# Fitting a minibinder to a helical face of MazG

An exposed helix poses an awkward chemical problem. Its nonpolar side chains lie among small polar groups and charges, so a binder must cover the greasy parts without stripping water from polar atoms that then find no partner. Here that surface belonged to a Terrabacteria group protein containing the putative catalytic core domain of the NTP pyrophosphohydrolase MazG.

Target sequence: MSQVNKETIYKSAIMTYGEIAQIDVAIEEMSELIQALSKYKRGKEHNVEEEIADVCIMMDQLKLIFDNRKVKKIKRRKIARLGSRLQNDNSAKYIGKKVEKHE

Starting minibinder, 78 residues: SEELEDLLDDFAAFNAAKAGFDAAAASGKLKGKFSIEEVSREFERARRQLKREARKLLKEAEESGDEEAIRKLKELLQ

Backbone model:
Amino acid sequence: MSQVNKETIYKSAIMTYGEIAQIDVAIEEMSELIQALSKYKRGKEHNVEEEIADVCIMMDQLKLIFDNRKVKKIKRRKIARLGSRLQNDNSAKYIGKKVEKHE
Amino acid sequence: SEELEDLLDDFAAFNAAKAGFDAAAASGKLKGKFSIEEVSREFERARRQLKREARKLLKEAEESGDEEAIRKLKELLQ
């Protein structure tokens, strides 16, 4: 389903249940994902994929409740910074090896 | 195909959500900051987008002779 079609359904849910109710659901789903991840780390039976899906749905609703454009801009900036960090770290390890050898 | 199954699932989910939205609008239950008129137009645009995708898949199904896909897609496009 396209992002636009998903957002239309999410707006309908927010309009139906209310912003505060959906914020409460988001908090609940994040708590359930925390528990699922803890089970995974302890080698126990878990439903991490289901909880990730639930959290992703609620994060998209939170973006509509607060400021979707601002979240998108911040996320783009952070992804670009991550890309630069990966480039620098992997290239710096190679370049740093050569420099340390000369010193 | 996985593409056809995804489209059919999306169309069903969209229709259910639209039916719920229309019912809530008719009974005066909708609240919050979003415009009913704007969200109604978004549902209409989404319907047109899904039908465009269905027509693309129908053309492919007709070229490959997939009669079951043709039948399902023509029913969706009615």
């Amino acid at each position: 389903m396209s992002q636009v079609n998903k957002e239309t359904i999410y707006k309908s849910a927010i309009m139906t249940y209310g912003e505060i109710a959906q914020i409460d659901v988001a908090i609940e789903e994040m708590s359930e994902l925390i528990q699922a991840l803890s089970k995974y780390k302890r080698g126990k039976e878990h439903n991490v994929e289901e909880e990730i899906a639930d959290v992703c749905i609620m994060m998209d609703q939170l973006k509509l409740i607060f400021d979707n454009r601002k979240v998108k801009k911040i996320k783009r900036r952070k992804i670009a910074r991550l890309g630069s960090r990966l480039q620098n770290d992997n290239s710096a390890k190679y370049i740093g090896k050569k420099v340390e050898k000369h010193e | 195909s996985e593409e056809l199954e995804d489209l059919l699932d999306d169309f069903a989910a969209f229709n259910a959500a639209k039916a719920g939205f229309d019912a809530a609008a008719a009974s005066g239950k909708l609240k919050g900051k979003f415009s009913i008129e704007e969200v109604s137009r978004e549902f209409e645009r989404a319907r047109r987008q899904l039908k465009r995708e269905a027509r693309k898949l129908l053309k492919e199904a007709e070229e490959s002779g997939d009669e079951e896909a043709i039948r399902k897609l023509k029913e969706l496009l009615q």

The binder's first two helices lay against the target helix bearing Thr8, Ser12 and Met15, while the loop between them reached over its end. All structures were computed, and every outcome was a prediction from scoring a modeled interface, not a measurement. Each variant was built on the running best, initially the starting design, and compared with it.

## K33M/F43H

In the binder's loop, Lys33 touched target Ile65 and hydrogen-bonded to the backbone of Leu64 and Ile65. Phe43, on helix 2, covered target Thr8 and Ser12. Swapping them for methionine and histidine was predicted to be deleterious. The variant could not be placed reliably, but losing lysine's hydrogen-bond donor or making the ring more polar could each have contributed.

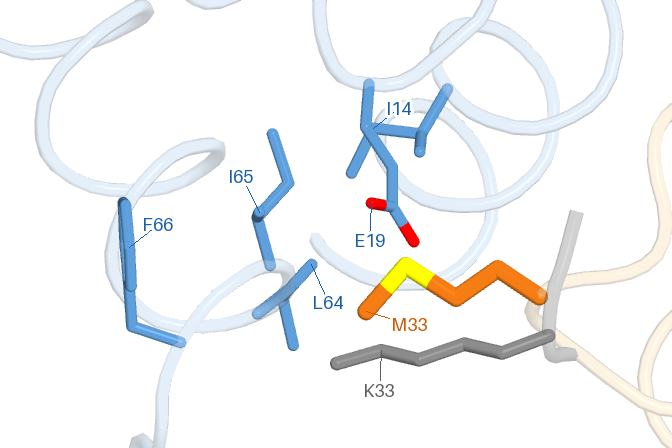
K33M near target Glu19, Leu64 and Ile65, with the old side chain gray, the new one orange and target residues blue. Throughout, dashed lines are the polar contacts of just the one model drawn; the text counts only contacts that most of the models share.

## D10M/K31L

Asp10, on helix 1, touched target Met1 and hydrogen-bonded to its backbone. Loop residue Lys31 lay against target Tyr17 and shared a backbone hydrogen bond with Met15. With methionine and leucine in their places, the variant ranked worse. Its binding geometry was uncertain, although methionine could not have reproduced aspartate's polar chemistry.

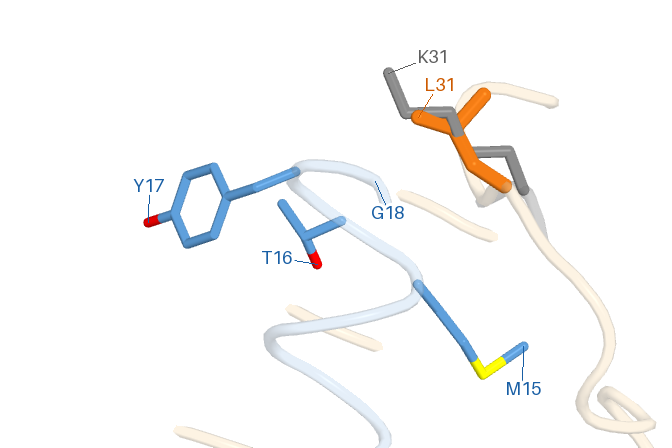
K31L beside target Met15, Thr16, Tyr17 and Gly18.

## F34L/I36N

The loop's Phe34 nestled among target Lys11, Ile14, Met15 and Leu64, while Ile36 on helix 2 only grazed Met15. Leucine and asparagine here made a far poorer predicted binder, with no dependable pose. Leucine may have been too small to replace the ring, though the asparagine could have shared the blame.

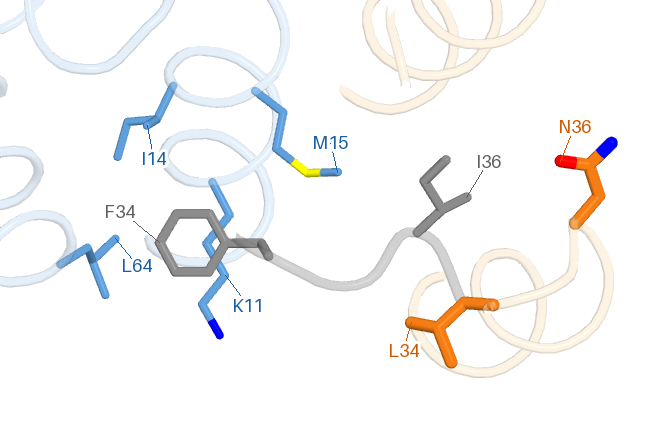
F34L/I36N laid onto the earlier design's pose, with target Lys11, Ile14, Met15 and Leu64.

## K31F/E42M

Phenylalanine replaced Lys31, the loop residue beside target Tyr17. Methionine replaced Glu42 on helix 2, which had hydrogen-bonded to target Thr8 and formed a salt bridge with Lys11. The variant was predicted to bind better and became the running best.

Phe31 kept the backbone bond to target Met15 and spread across Met15, Thr16, Tyr17 and Gly18, while Met42 lay against target Glu7, Thr8 and Lys11. Binder Lys33 lost its bond to target Leu64 but gained contact with Ile14 and a salt bridge with Glu19. A flat ring plausibly suited the exposed end of the target helix, although neither swap was tested alone.

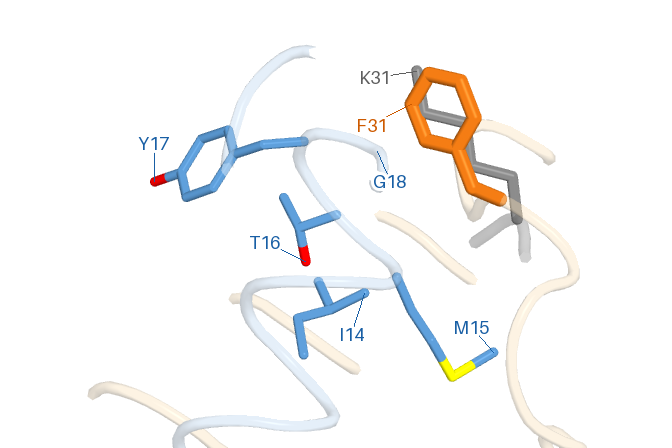
K31F with the target stretch from Ile14 to Gly18.

## R45K/A46W

On helix 2, Arg45 brushed target Val4 and Ala46 touched target Asn5. Swapping them for lysine and tryptophan gave a design that was inferior by the score. Lys45 settled against Val4, and Trp46 hydrogen-bonded to Asn5 and reached target Thr8 and Ile9, but binder Asp10 lost its packing against target Met1. The bulky indole may have disturbed the neighboring fit even as it added contacts.

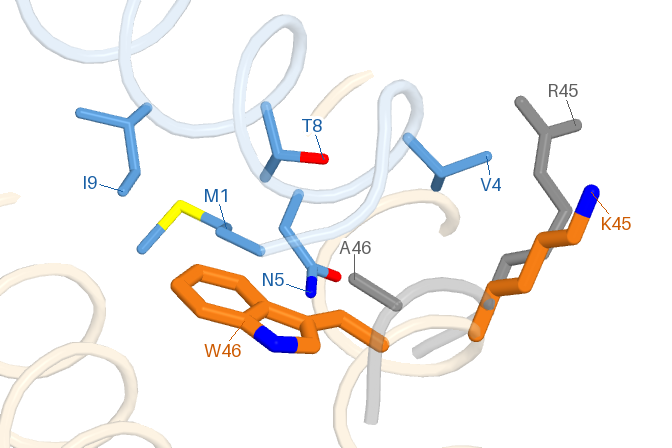
A46W and R45K near target Met1, Val4, Asn5, Thr8 and Ile9.

## K29S/S35T

Loop residues Lys29 and Ser35 both skimmed target Met15, and Lys29 also skimmed Thr16. The serine and threonine variant ranked far worse and yielded no trustworthy pose. Such light contacts did not explain so large a drop; a change in the loop's preferred shape was one possibility.

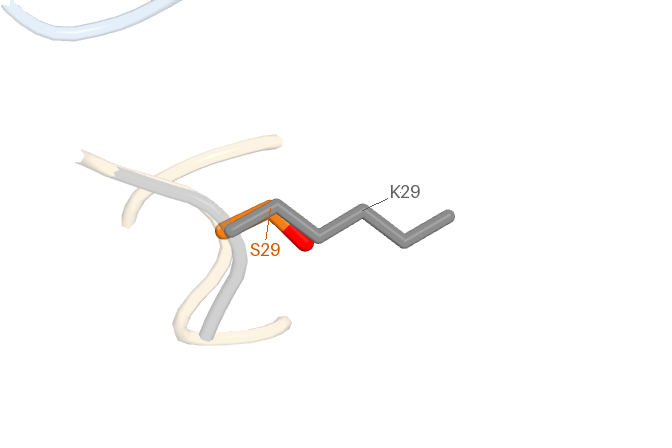
K29S, with no target residue close enough to be drawn.

## F31W/K33M

This variant put tryptophan at Phe31, which covered target Met15 through Gly18, and methionine at Lys33, which engaged target Ile14, Glu19 and Ile65. It was predicted to bind worse. Trp31 kept the backbone bond but lost target Thr16. Met33 still touched Glu19 and Ile65, without the salt bridge, the hydrogen bond or the Ile14 contact. Removing the charged amine was a likely cost, and the larger ring apparently did not repay it.

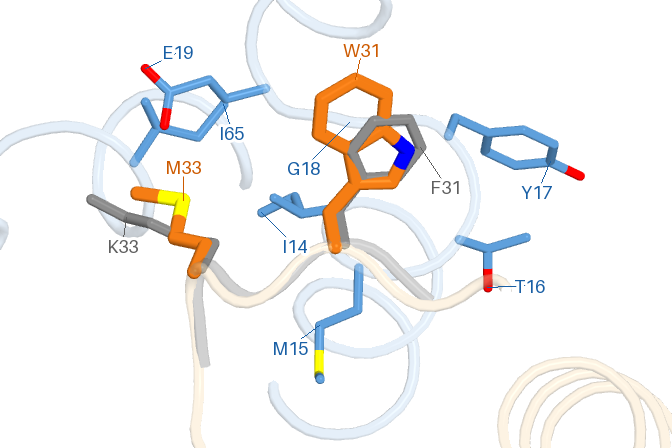
F31W/K33M with target Ile14 through Glu19 and Ile65.

## K29R/K33D

Arginine replaced Lys29, at the fringe of target Met15 and Thr16, and aspartate replaced Lys33, the partner of target Glu19. The pair was predicted to be strongly deleterious. No reliable complex emerged, but putting a short, negative side chain near Glu19 would probably have turned attraction into repulsion.

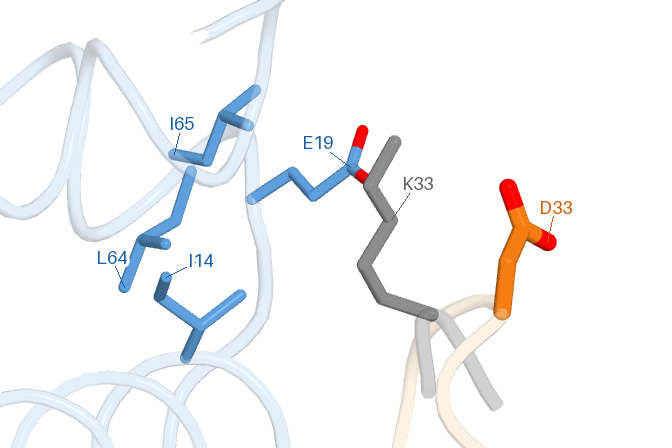
K33D near target Ile14, Glu19, Leu64 and Ile65.

## K29F/S35R

Lys29 and Ser35, both in glancing contact with target Met15, became phenylalanine and arginine. This variant was a poorer predicted binder. Phe29 still only grazed target Met15 and Thr16, and Arg35 found no lasting partner, although binder Arg45 gained contact with target Val4. The new ring seemed to bury little, but the contacts gave no clear cause for the decline.

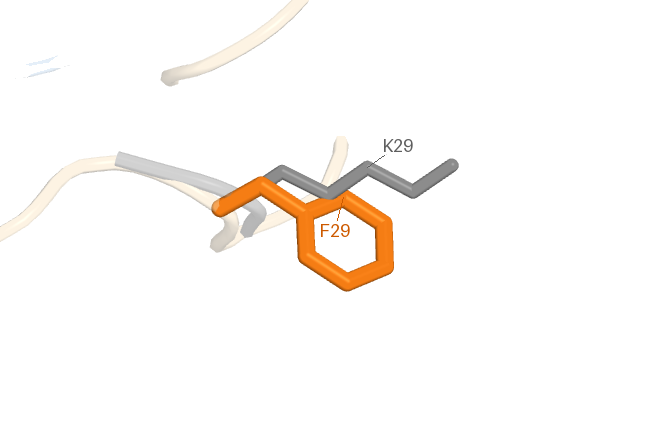
K29F, with no target residue near enough to show.

## F21V/A46L

Phe21 on helix 1 rested on target Ser12 and Met15, and Ala46 on helix 2 touched target Asn5. With valine and leucine in their places, the design was far inferior by the score and could not be positioned with confidence. Valine probably lacked the reach to cover Met15, and its branched side chain is also less comfortable in a helix.

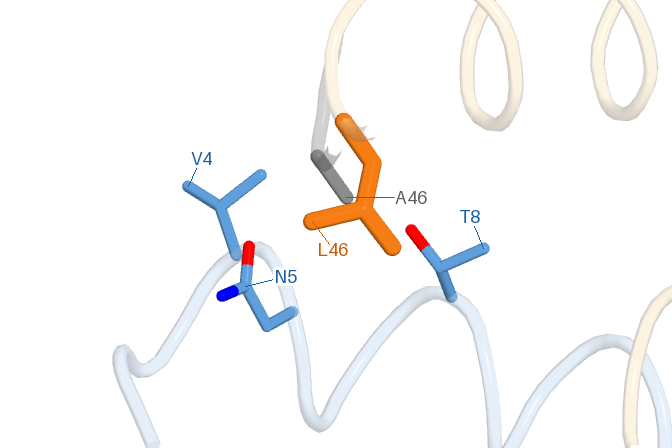
A46L beside target Val4, Asn5 and Thr8.

## A13S/F21V

The same valine swap, facing target Ser12 and Met15, was paired with serine at Ala13, a helix 1 residue that lightly touched target Met1 and Ile9. The variant ranked far worse, again without a dependable pose. Two large losses sharing F21V pointed to the missing ring, without strictly isolating it.

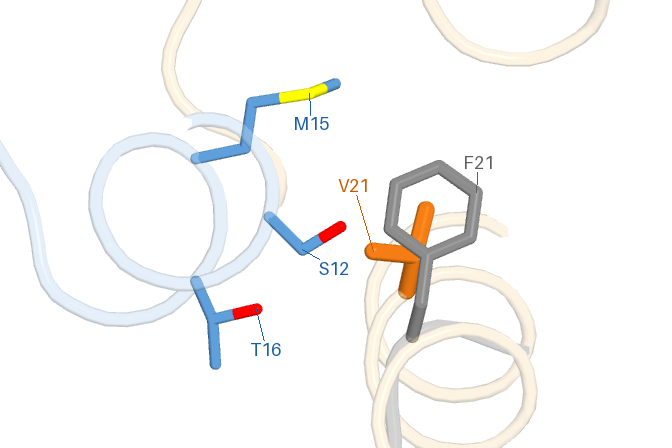
F21V facing target Ser12, Met15 and Thr16.

## F14Y/L30I

Phe14 on helix 1, which had no persistent target contact, became tyrosine. Loop residue Leu30, which leaned on target Met15, became isoleucine. The design was predicted to bind much worse. Tyr14 remained unengaged and Ile30 still touched Met15, but binder Lys33 lost target Ile14 and the Glu19 salt bridge, gaining a hydrogen bond to the backbone of Phe66. Branching closer to the backbone at position 30 may have shifted the loop.

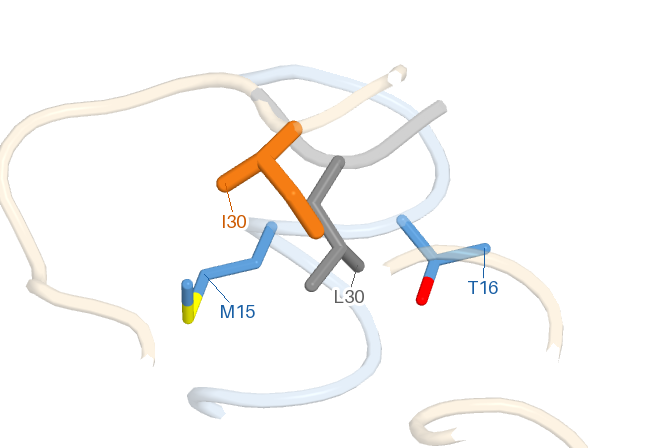
L30I beside target Met15 and Thr16.

## A46M/Q49E

On helix 2, methionine replaced Ala46, next to target Asn5, and glutamate replaced Gln49, which had hydrogen-bonded to target Ser2. The swaps were predicted to be beneficial and joined K31F/E42M in the running best.

Met46 extended over target Met1, Asn5, Thr8 and Ile9, while Glu49 hydrogen-bonded to Asn5. A flexible, unbranched chain may have followed this surface more easily than tryptophan or leucine. Each had come with another swap, however, and the glutamate might have supplied the gain.

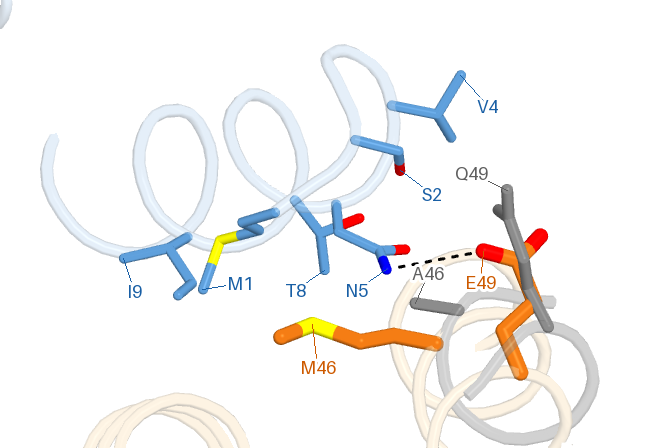
A46M/Q49E with target Met1, Ser2, Asn5, Thr8 and Ile9.

## F21D/F43S

Binder Phe21 and Phe43 met target Ser12 from separate helices, also covering target Met15 and Thr8, respectively. Swapping them for aspartate and serine produced a much poorer predicted binder with no reliable placement. Small polar groups presumably could not replace the surface that the rings had buried.

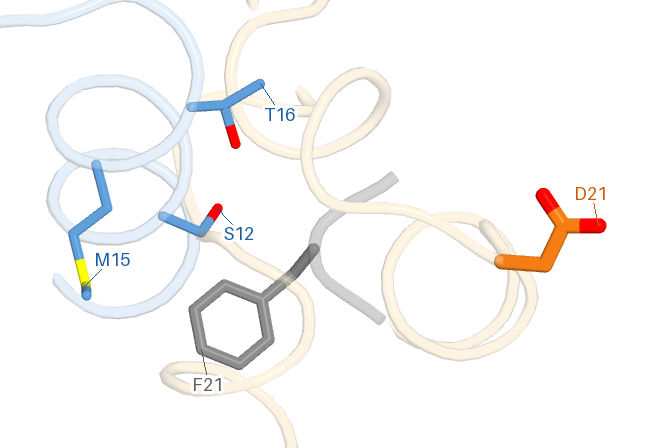
F21D laid onto the earlier design's pose, with target Ser12, Met15 and Thr16.

## I36K/M42G

On helix 2, lysine replaced Ile36, at the edge of target Met15, and glycine replaced Met42, which lay on target Glu7, Thr8 and Lys11. The variant was superior by the score and became the running best.

Lys36 only brushed Met15, and Gly42 scarcely reached Thr8. Binder Val39 also lost contact with target Lys11, as did binder Met46 with target Met1. These losses did not explain the improvement, but they suggested that the packing of Met42 had been dispensable.

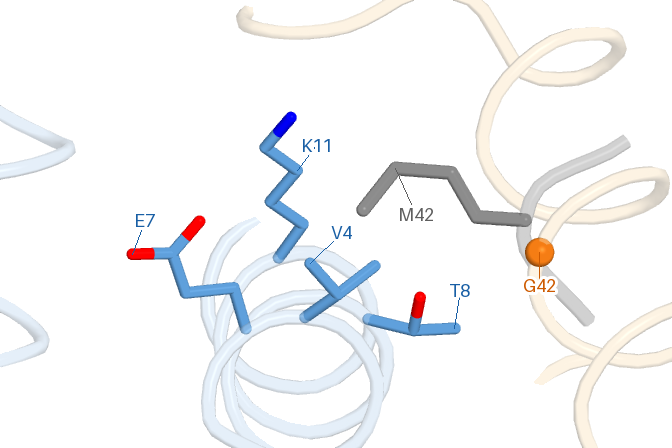
M42G near target Val4, Glu7, Thr8 and Lys11.

## F31H/E62K

Histidine replaced the loop's Phe31, over target Met15 through Gly18, and lysine replaced Glu62, a helix 2 residue with no stable target contact. The variant ranked worse. His31 retained the ring's contacts and backbone bond, yet binder Lys33 lost its packing against target Ile14, Glu19 and Ile65. A more polar ring may have seated the loop less well.

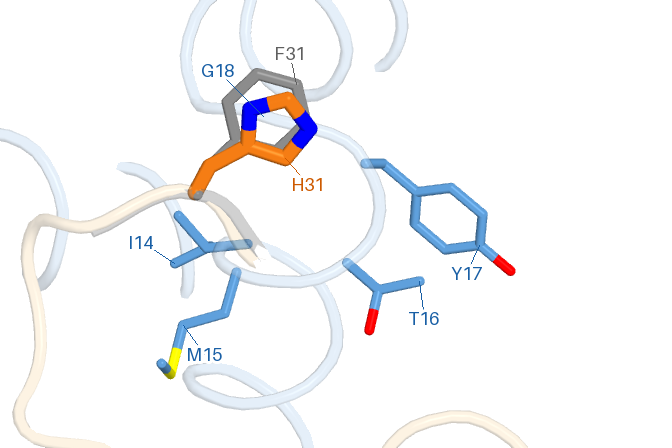
F31H with target Ile14 through Gly18.

## F31H/R45Q

The histidine swap over target Met15 through Gly18 came here with glutamine at Arg45, a helix 2 residue that by then made no consistent target contact. This combination was predicted to be strongly deleterious. His31 kept the same partners, and Gln45 found none. Binder Lys33 gained a hydrogen bond to the backbone of target Leu64 but lost Ile14 and Glu19, salt bridge included. Losing that charge pair may have deepened the drop.

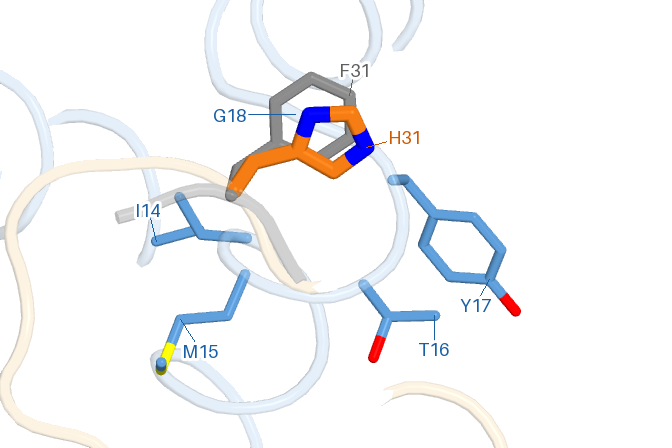
F31H beside target Met15, Thr16 and Tyr17.

## F31H/E53Q

Phe31, on the end of the target helix, again became histidine, while Glu53 on helix 2, which lacked a regular target partner, became glutamine. The design was predicted to bind worse. His31 preserved the local contacts and Gln53 stayed unengaged, but binder Lys33 lost target Ile14. That loss recurred in all three His31 variants, making histidine the likely common cause.

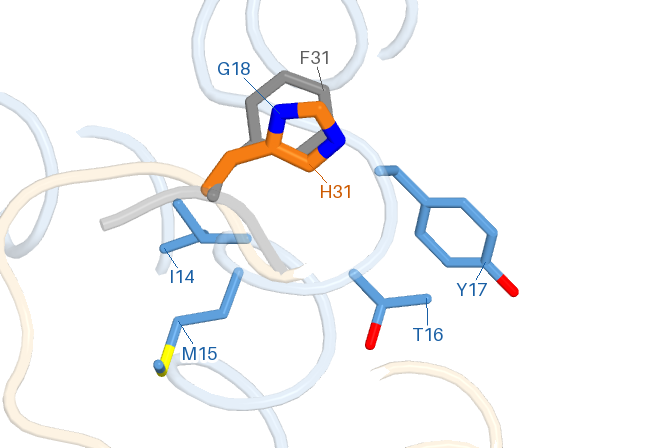
F31H near target Ile14, Met15, Thr16, Tyr17 and Gly18.

## The design carrying K31F/I36K/E42G/A46M/Q49E

The overall best was the design reached with I36K/M42G. It ranked far better than the start, and its interface was predicted with confidence.

Final sequence: SEELEDLLDDFAAFNAAKAGFDAAAASGKLFGKFSKEEVSRGFERMRRELKREARKLLKEAEESGDEEAIRKLKELLQ

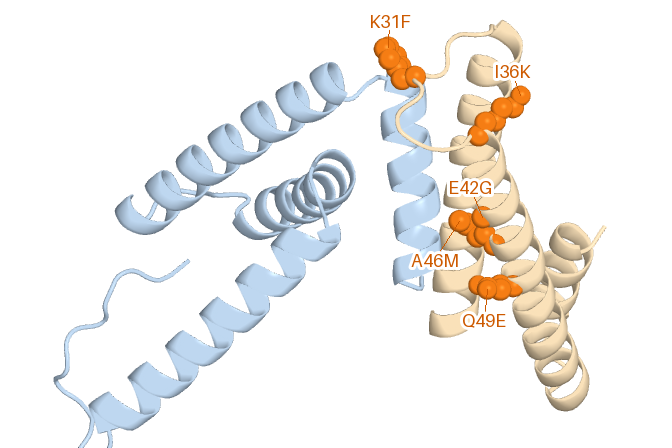
The whole final complex, with the target pale blue, the binder pale orange and side chains that differ from the start as orange spheres.

## What this target wanted from a binder

The predictions favored nonpolar cover around target Met15, supplied by binder Phe21, Leu30, Phe31, Phe34 and Val39, with Phe43 extending it over target Thr8 and Ser12. At position 31, phenylalanine fared best among the residues tried. They also favored lysine at 33, whose long chain and charged tip could touch target Ile14, pair with Glu19 and bond to the backbone of Ile65.

Toward the target's N terminus, the preferred combination was flexible Met46 with Glu49 as a hydrogen-bond partner for target Asn5. Binder Asp10 and Ala17 touched target Met1 and Ile9, respectively, and binder Glu38 formed a salt bridge with target Lys11, while position 42 needed no large side chain.

Because the swaps came in pairs, each single-position preference remained an inference. Within that limit, the predictions argued against smaller or more polar replacements for the interface phenylalanines, a neutral or acidic residue at 33, and tryptophan at 31 or 46. They also favored leaving loop positions 29, 30 and 35 alone, since even conservative swaps there accompanied large predicted losses.